Biochemist: What is the target, and where does the binder sit?

Structural biologist: It is an excisionase from Brochothrix thermosphacta. A three-helix minibinder lies across its N-terminal loops and a neighbouring patch of strands. Every structure and binding outcome here is computed, and none is measured.

Biochemist: Here is the target sequence: MPKPVEIDLNKIGTNPELTDVIYGNKEVICKAFSMNKSTLTQWLAEMRSNPKFESGVLNVTHKVVLIHIETFEKFCVWKSQNRYKQTRG

And the starting binder: SSSKLKAKVAKLKEIYRQMRDALKAGLDGYPPELKAKAEKLLKYIKINMETLDIVEEALDELDEEEEGAEQKAALSAMLEKMMNQAQGFLKNQ

Structure prediction before any mutation:
Amino acid sequence: MPKPVEIDLNKIGTNPELTDVIYGNKEVICKAFSMNKSTLTQWLAEMRSNPKFESGVLNVTHKVVLIHIETFEKFCVWKSQNRYKQTRG
Amino acid sequence: SSSKLKAKVAKLKEIYRQMRDALKAGLDGYPPELKAKAEKLLKYIKINMETLDIVEEALDELDEEEEGAEQKAALSAMLEKMMNQAQGFLKNQ
Repeated sequence: MPKPVEIDLNKIGTNPELTDVIYGNKEVICKAFSMNKSTLTQWLAEMRSNPKFESGVLNVTHKVVLIHIETFEKFCVWKSQNRYKQTRG
Repeated sequence: SSSKLKAKVAKLKEIYRQMRDALKAGLDGYPPELKAKAEKLLKYIKINMETLDIVEEALDELDEEEEGAEQKAALSAMLEKMMNQAQGFLKNQ
């Protein structure tokens, strides 16, 4: 049996969030963010068309799309801030 | 041709399983702030393990369809980031 890994508790408390390396497919994202698939598909199209966020959508095969979770979270925040900004007028 | 990438997937899944098991074993003993962060890490490990299963199947598809060098390179970069970050949570690697 290979030797078990040991977690460094100090690194859990101070390390950058694991979200920098988390990728999920549409089903995973829908579940994690409580979104319906139609809304997610629309938001992914918006992300693909925006250079700031386009790298967060990996079209691996014609059937498999992976979403970088940190980029998606930033897109959600960005989208919320722009809607609030636009609706204040 | 994607046997090296599949080996990386298998190794990363094993590291995540061991990290998951170690975190679960210690969870109740962590201070509250650390426990909350460990629970968040457990959630993300679960997501990445599911994604790695999907990647294994995608590699099979790419091997069958003579295209895919760019897609395999993107997956290789993603896997390298995942491995480096996972090892960053471990002692004396």

Each candidate makes substitutions in the parent, the best binder so far. What is the expected outcome of Asn48Asp with Gln85Asn?

Structural biologist: Probably diminished binding. Asn48, in helix 2, hydrogen-bonds to the backbone of target Val21 and Tyr23. Aspartate, lacking the amide donor, loses those bonds. In helix 3, the shorter Asn85 gives up packing on target Val21 and only grazes Leu18.

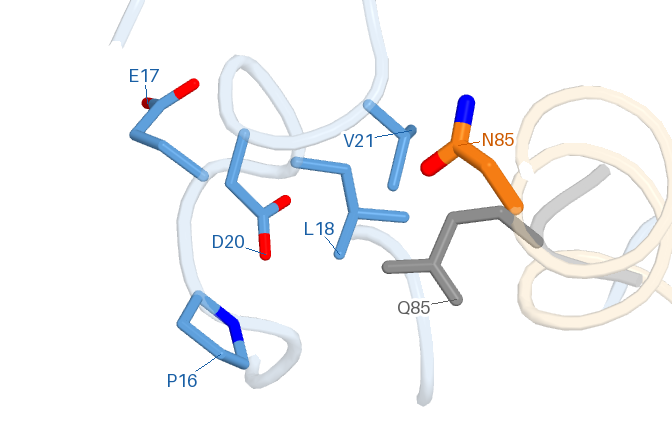
Gln85Asn near target Leu18 and Val21, with the old side chain gray, the new one orange and target residues blue. Throughout, dashed lines are the polar contacts of just the one model drawn; the description keeps to bonds found in a majority of the models.

Biochemist: Is binding lost with Ile47Leu and Lys81Met?

Structural biologist: Yes, predicted binding declines. Ile47, in helix 2, nestles against target Ile22, Val28 and Ile69, whereas leucine, branching differently, rests on Val21 instead. In helix 3, Met81 loses lysine's packing on target Val21.

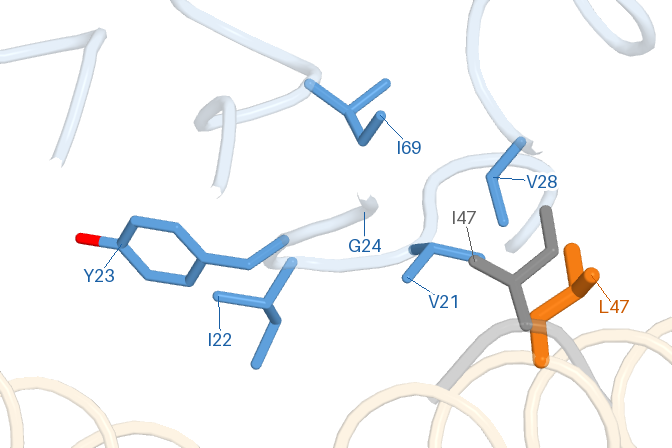
Ile47Leu among target Val21, Ile22, Val28 and Ile69.

Biochemist: Say we engineer in Glu50Trp and Met78Leu. Gain, loss or no real change?

Structural biologist: A predicted loss. Trp50, in helix 2, adds packing on target Glu27 and Val28. But Met78, in helix 3, spans target Tyr23 and Leu66, and leucine keeps only Tyr23. Methionine's flexibility may suit that patch.

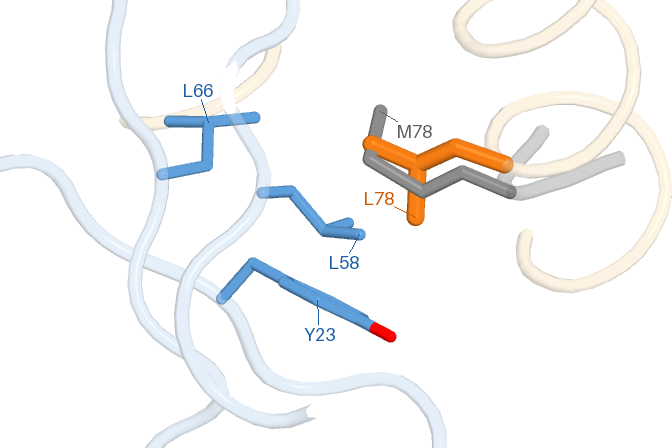
Met78Leu beside target Tyr23, Leu58 and Leu66.

Biochemist: Would Asn48Tyr with Gln85Tyr tighten or loosen the grip?

Structural biologist: Loosen it, in the model. Tyr85 keeps glutamine's packing partners. Tyr48 trades the backbone bonds at target Val21 and Tyr23 for one at Leu18 plus some packing, possibly a poor exchange.

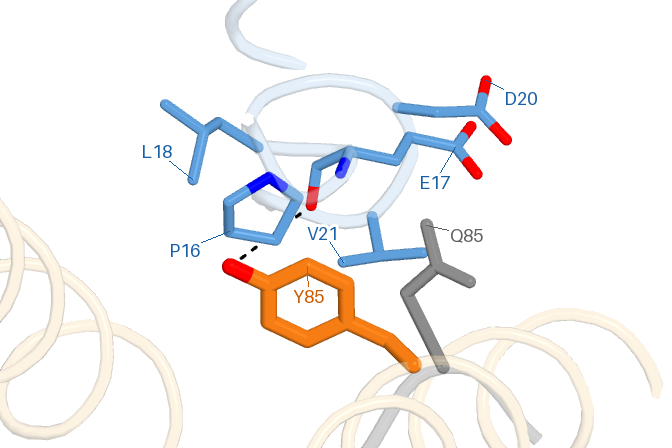
Gln85Tyr near target Leu18, Asp20 and Val21.

Biochemist: What should we expect from Leu41Ile with Met82Tyr?

Structural biologist: Probably much weaker binding. In the parent, Leu41 of helix 2 rests on target Leu18, and Met82 of helix 3 on target Tyr23. The candidate has no reliable pose, so crowding by the new ring is only a guess.

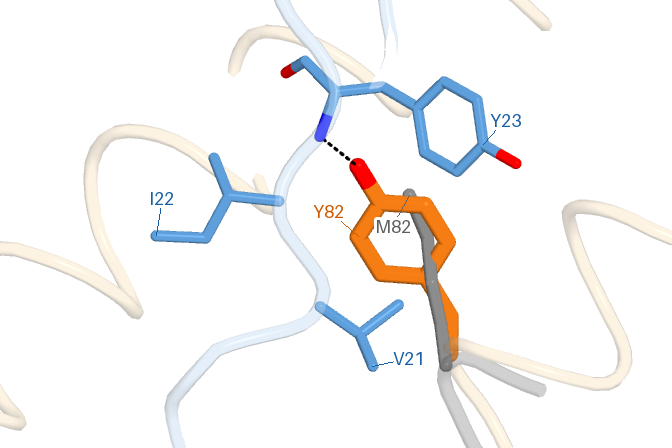
Met82Tyr with target Val21, Ile22 and Tyr23.

Biochemist: Do Leu34Met and Met78Phe cost us binding?

Structural biologist: Yes, it is predicted to fall. Leu34, in helix 2, normally covers target Leu9 and Ile12, while Met78 covers target Tyr23 and Leu66. Both replacements stay hydrophobic, but the complex cannot be placed confidently, leaving the cause open.

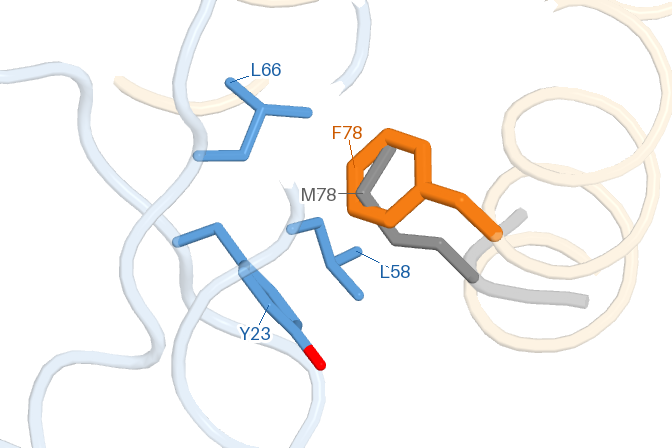
Met78Phe beside target Tyr23, Leu58 and Leu66.

Biochemist: Suppose we introduce Tyr30Ile and Gln85Trp. Gain, loss or neither?

Structural biologist: No real change is predicted, so the parent stays. Ile30, in the loop after helix 1, loses tyrosine's contact with target Leu9. Trp85 keeps target Val21 but drops Leu18. The contacts don't explain why this is tolerated.

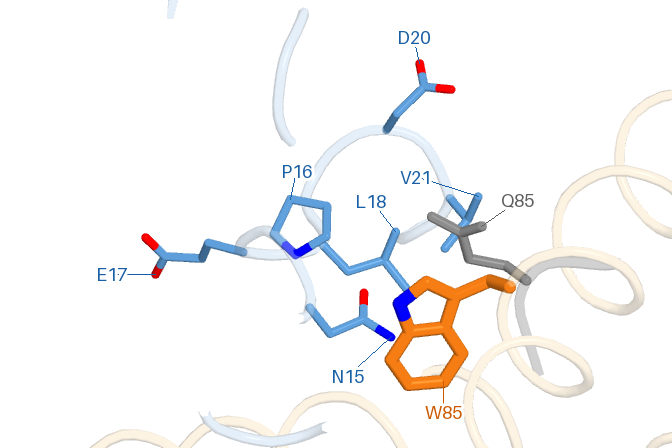
Gln85Trp near target Leu18, Asp20 and Val21.

Biochemist: Would Ile47Met with Glu50Ala tighten or loosen the hold?

Structural biologist: Likely loosen it, by the prediction. Met47 merely brushes target Ile22, Val28 and Ile69, where isoleucine packs, suggesting that shape matters as well as greasiness. Ala50 loses glutamate's already marginal touch on target Val28.

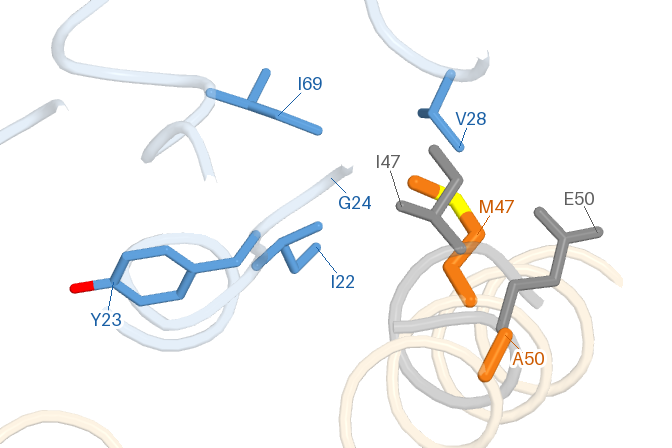
Ile47Met and Glu50Ala near target Ile22, Val28 and Ile69.

Biochemist: What is the expected outcome of Met19Gln with Glu65Met?

Structural biologist: Probably improved binding, and this becomes the parent. Gln19, in helix 1, packs on target Ile7 as methionine does. In the loop after helix 2, Glu65 has no steady partner, but Met65 reaches target Thr61. That nonpolar contact may help, though neither substitution is isolated. The binder's Gln18 and Lys37 lose hydrogen bonds to the target backbone, so those look dispensable.

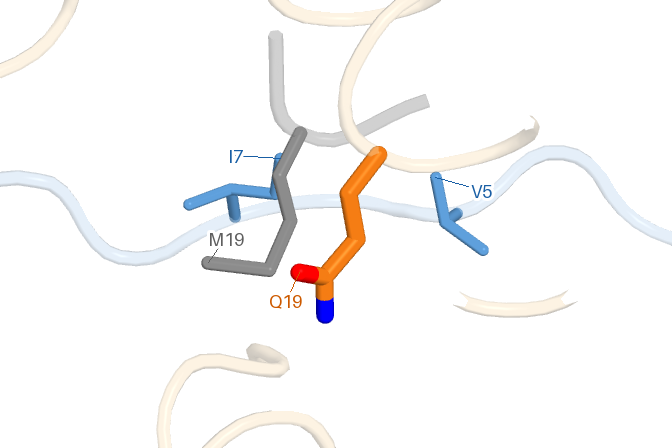
Met19Gln beside target Val5 and Ile7.

Biochemist: Is binding lost with Leu34Glu and Asn48His?

Structural biologist: Yes, computed binding declines. Glu34 still touches target Leu9, but puts a charge against a hydrocarbon. His48 packs on target Val21 and Ile22 without asparagine's backbone bonds, again suggesting that the small amide fits best.

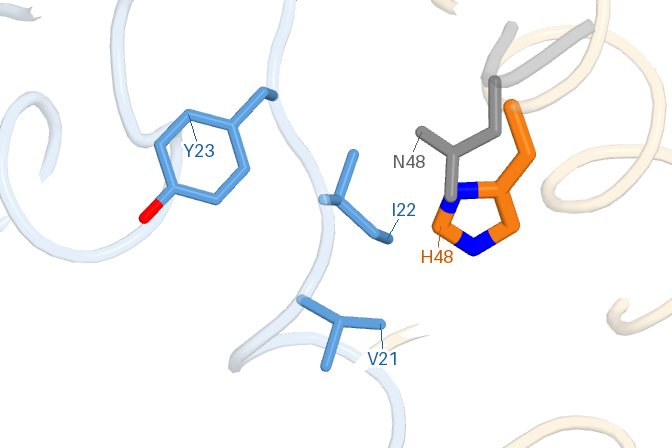
Asn48His beside target Val21, Ile22 and Tyr23.

Biochemist: Say we build in Leu75Trp and Lys81Leu. Gain, loss or no real change?

Structural biologist: A large predicted loss. In this parent's helix 3, Leu75 sits on target Val60 and Lys81 forms a salt bridge with target Asp20. Leucine cannot make that bridge, and tryptophan may be too bulky, but no dependable pose emerges to check either idea.

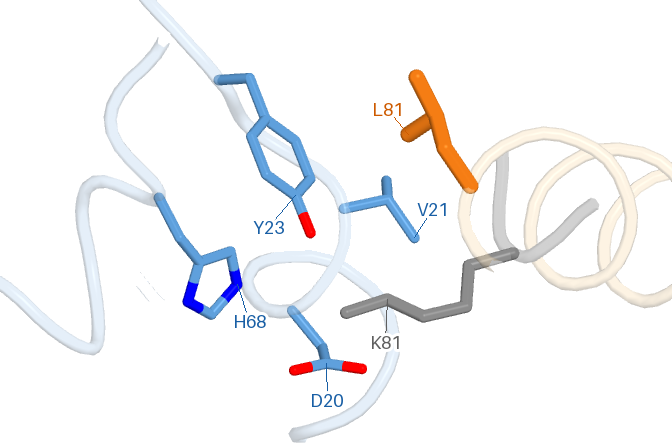
Lys81Leu laid onto the parent's pose, near target Asp20, Tyr23 and His68.

Biochemist: Would Leu23Gln with Leu34Gln tighten or loosen things?

Structural biologist: The prediction is a looser grip. Leu23, in helix 1, covers target Ile7, and Leu34 covers target Leu9. Neither glutamine holds a steady contact, and the binder shifts. Those greasy target residues seem to need some hydrophobic cover.

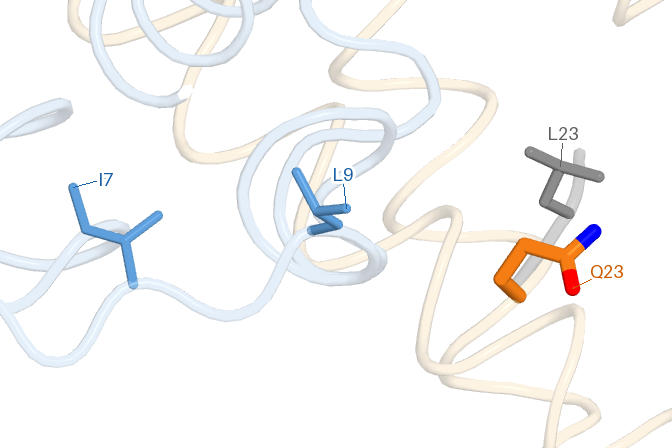
Leu23Gln near target Ile7 and Leu9.

Biochemist: What is expected of Leu34Ile with Lys81Glu?

Structural biologist: Probably diminished binding. Ile34 keeps the contact with target Leu9. Glu81 swaps the salt bridge to target Asp20 for a hydrogen bond to Tyr23, and its negative charge may be unwelcome near that aspartate.

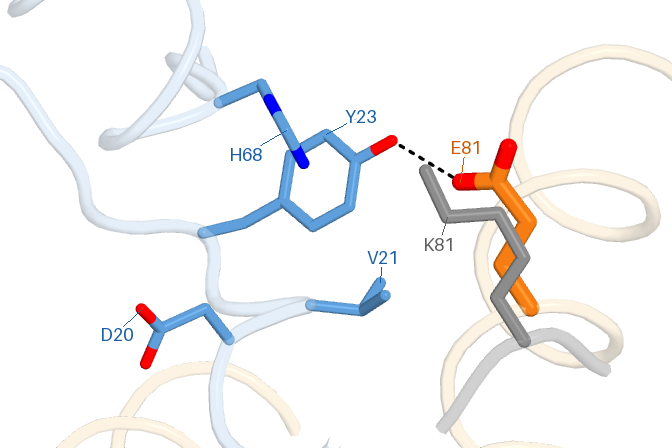
Lys81Glu near target Asp20, Tyr23 and His68.

Biochemist: Does binding suffer with Leu62Phe and Met82Val?

Structural biologist: Yes, in the model. Phe62, late in helix 2, packs on target Val60 and Thr61, which leucine only skims, and Val82 adds target Val21 to Tyr23. However, the binder's Met65 loses target Thr61 and its Met78 loses target Leu66, which may outweigh those additions.

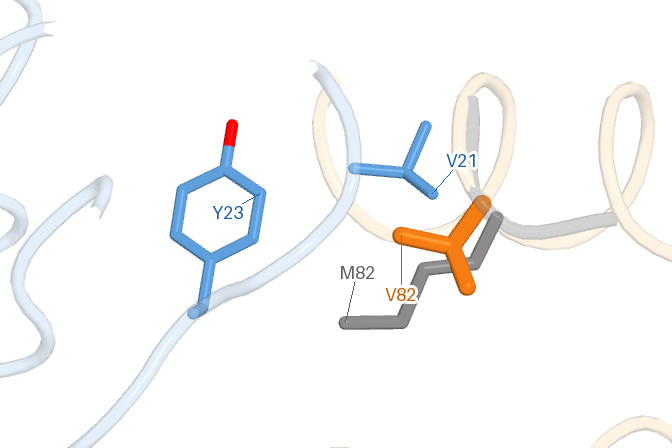
Met82Val beside target Val21 and Tyr23.

Biochemist: Say we engineer in Tyr44Ser and Gln85Arg. Gain, loss or no real change?

Structural biologist: A large predicted gain, giving a new parent. In helix 2, Tyr44 lies on target Leu18, Thr19 and Ile22, while the small serine meets Asp20 and Val21. Gln85 bonds to the backbone of target Glu17 and Leu18. Arginine instead forms a salt bridge with target Asp20, bonds to the Lys11 backbone and packs on Ile22. Removing the ring may let the target loop resettle against a long cation, but the two substitutions share the credit.

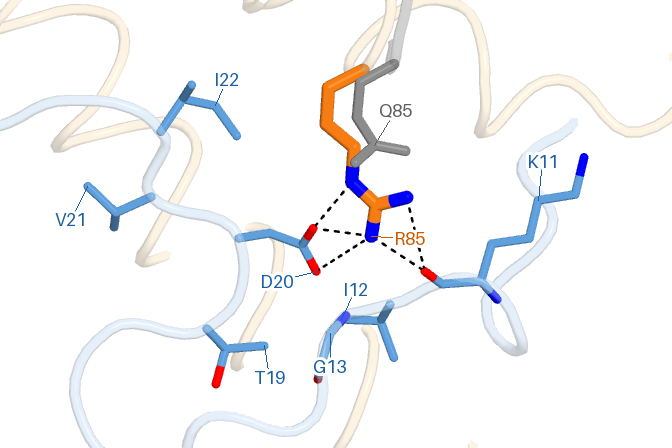
Gln85Arg among target Lys11, Asp20 and Ile22.

Biochemist: Would Lys81Ile with Phe89Ile tighten or loosen the grip?

Structural biologist: Tighten it, the prediction says, and both are carried forward. Lys81 by now only grazes target Tyr23 and His68, whereas isoleucine packs on Tyr23. With Arg85 pairing with target Asp20, the lysine's charge may be expendable. Ile89, ending helix 3, sheds phenylalanine's packing on target Ile12 and Asp20 but keeps Lys11 and the backbone bond to Asp8.

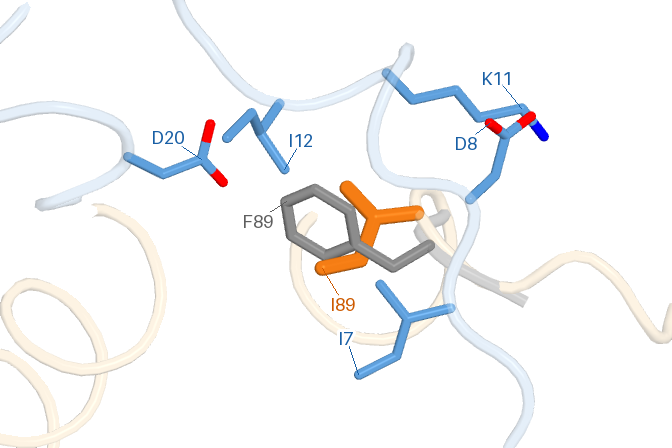
Phe89Ile near target Asp8, Lys11, Ile12 and Asp20.

Biochemist: What is the expected outcome of Leu75Phe with Asn92Thr?

Structural biologist: Probably greatly diminished binding. Phe75 still meets target Val60, and Thr92, in the tail, loses just a faint touch on target Glu6. Further off, the binder's Lys37 releases target Asn10 and Ile12. A ring at 75 may disturb the fit, though the local contacts hardly explain so large a drop.

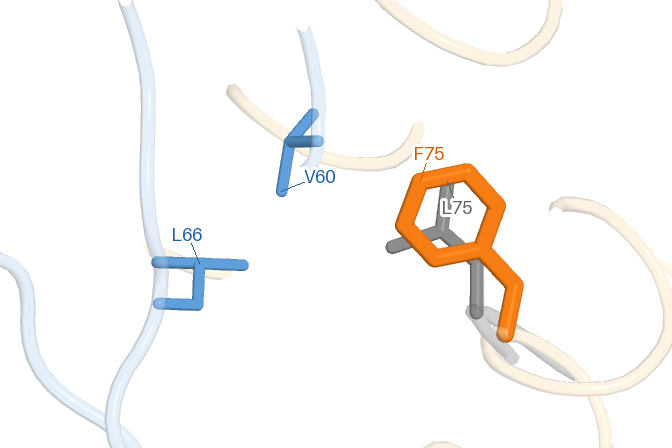
Leu75Phe beside target Val60 and Leu66.

Biochemist: Is binding lost with Ala22Trp and Met78Phe?

Structural biologist: Yes, predicted binding declines sharply. Trp22, in helix 1, packs along target Val5 to Ile7 and bonds to the Val5 backbone, where alanine scarcely reaches. Phe78 retains target Tyr23, Leu58 and Leu66. Yet the binder's Lys37 loses target Leu9, Asn10 and Ile12, so added bulk may unseat contacts elsewhere.

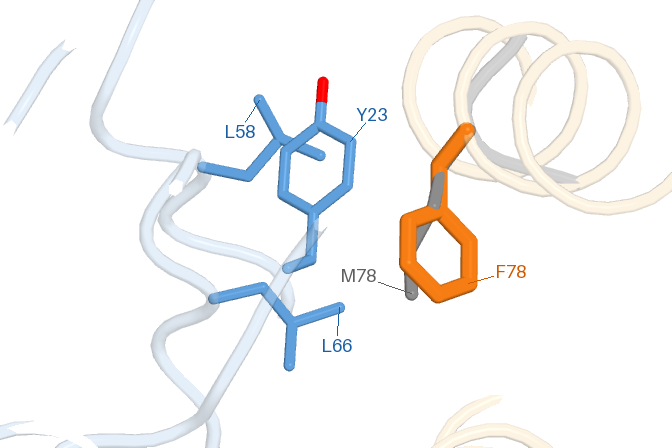
Met78Phe against target Tyr23, Leu58 and Leu66.

Biochemist: Suppose we introduce Ile47Val and Met82Leu. Gain, loss or neither?

Structural biologist: A predicted loss. Val47 keeps target Val21 and Val28, though with a smaller side chain. Leu82 holds target Ile22 but loses Tyr23, perhaps fitting less well than the pliable methionine.

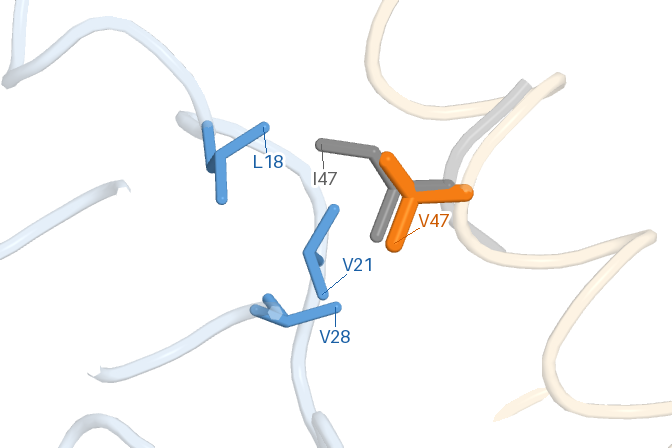
Ile47Val near target Leu18, Val21 and Val28.

Biochemist: Which design comes out best overall?

Structural biologist: The one carrying Met19Gln, Tyr44Ser, Glu65Met, Lys81Ile, Gln85Arg and Phe89Ile. Its modelled interface is confident, and it is predicted to bind far better than the start. Its sequence is: SSSKLKAKVAKLKEIYRQQRDALKAGLDGYPPELKAKAEKLLKSIKINMETLDIVEEALDELDEMEEGAEQKAALSAMLEIMMNRAQGILKNQ

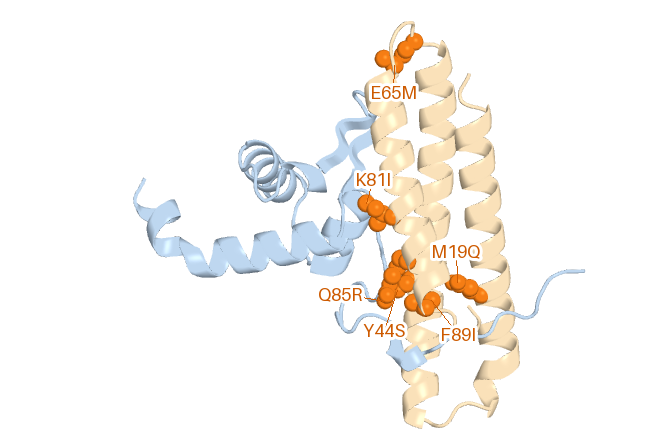
The whole final complex, with the target pale blue, the binder pale orange and side chains that differ from the start as orange spheres.

Biochemist: So what does this target want from a binder?

Structural biologist: At the centre, the predictions favor small polar side chains that hydrogen-bond to the backbone from target Thr19 to Tyr23: Ser44, Asn48 and Thr51. Alongside Ser44 they favor Arg85, whose charge meets target Asp20.

Around that they favor well-fitted aliphatic groups: Ile47 on target Val21 and Val28, Met78, Ile81 and Met82 around target Tyr23, and Leu75 on target Val60. At the other end, Leu23 and Leu34 cover target Ile7 and Leu9, Lys37 bonds to target Asn10, and Ile89 and Lys91 pair backbone to backbone with target Asp8 and Glu6.

The predictions argue against aromatic rings at binder positions 75, 78 and 82, replacing Asn48 or Ile47, making 23 and 34 polar, and an acid at 81. Substitutions come in pairs throughout, so each single-position preference is an inference. Still, extra packing repeatedly accompanies weaker predicted binding, so a new contact should be weighed against whatever it displaces.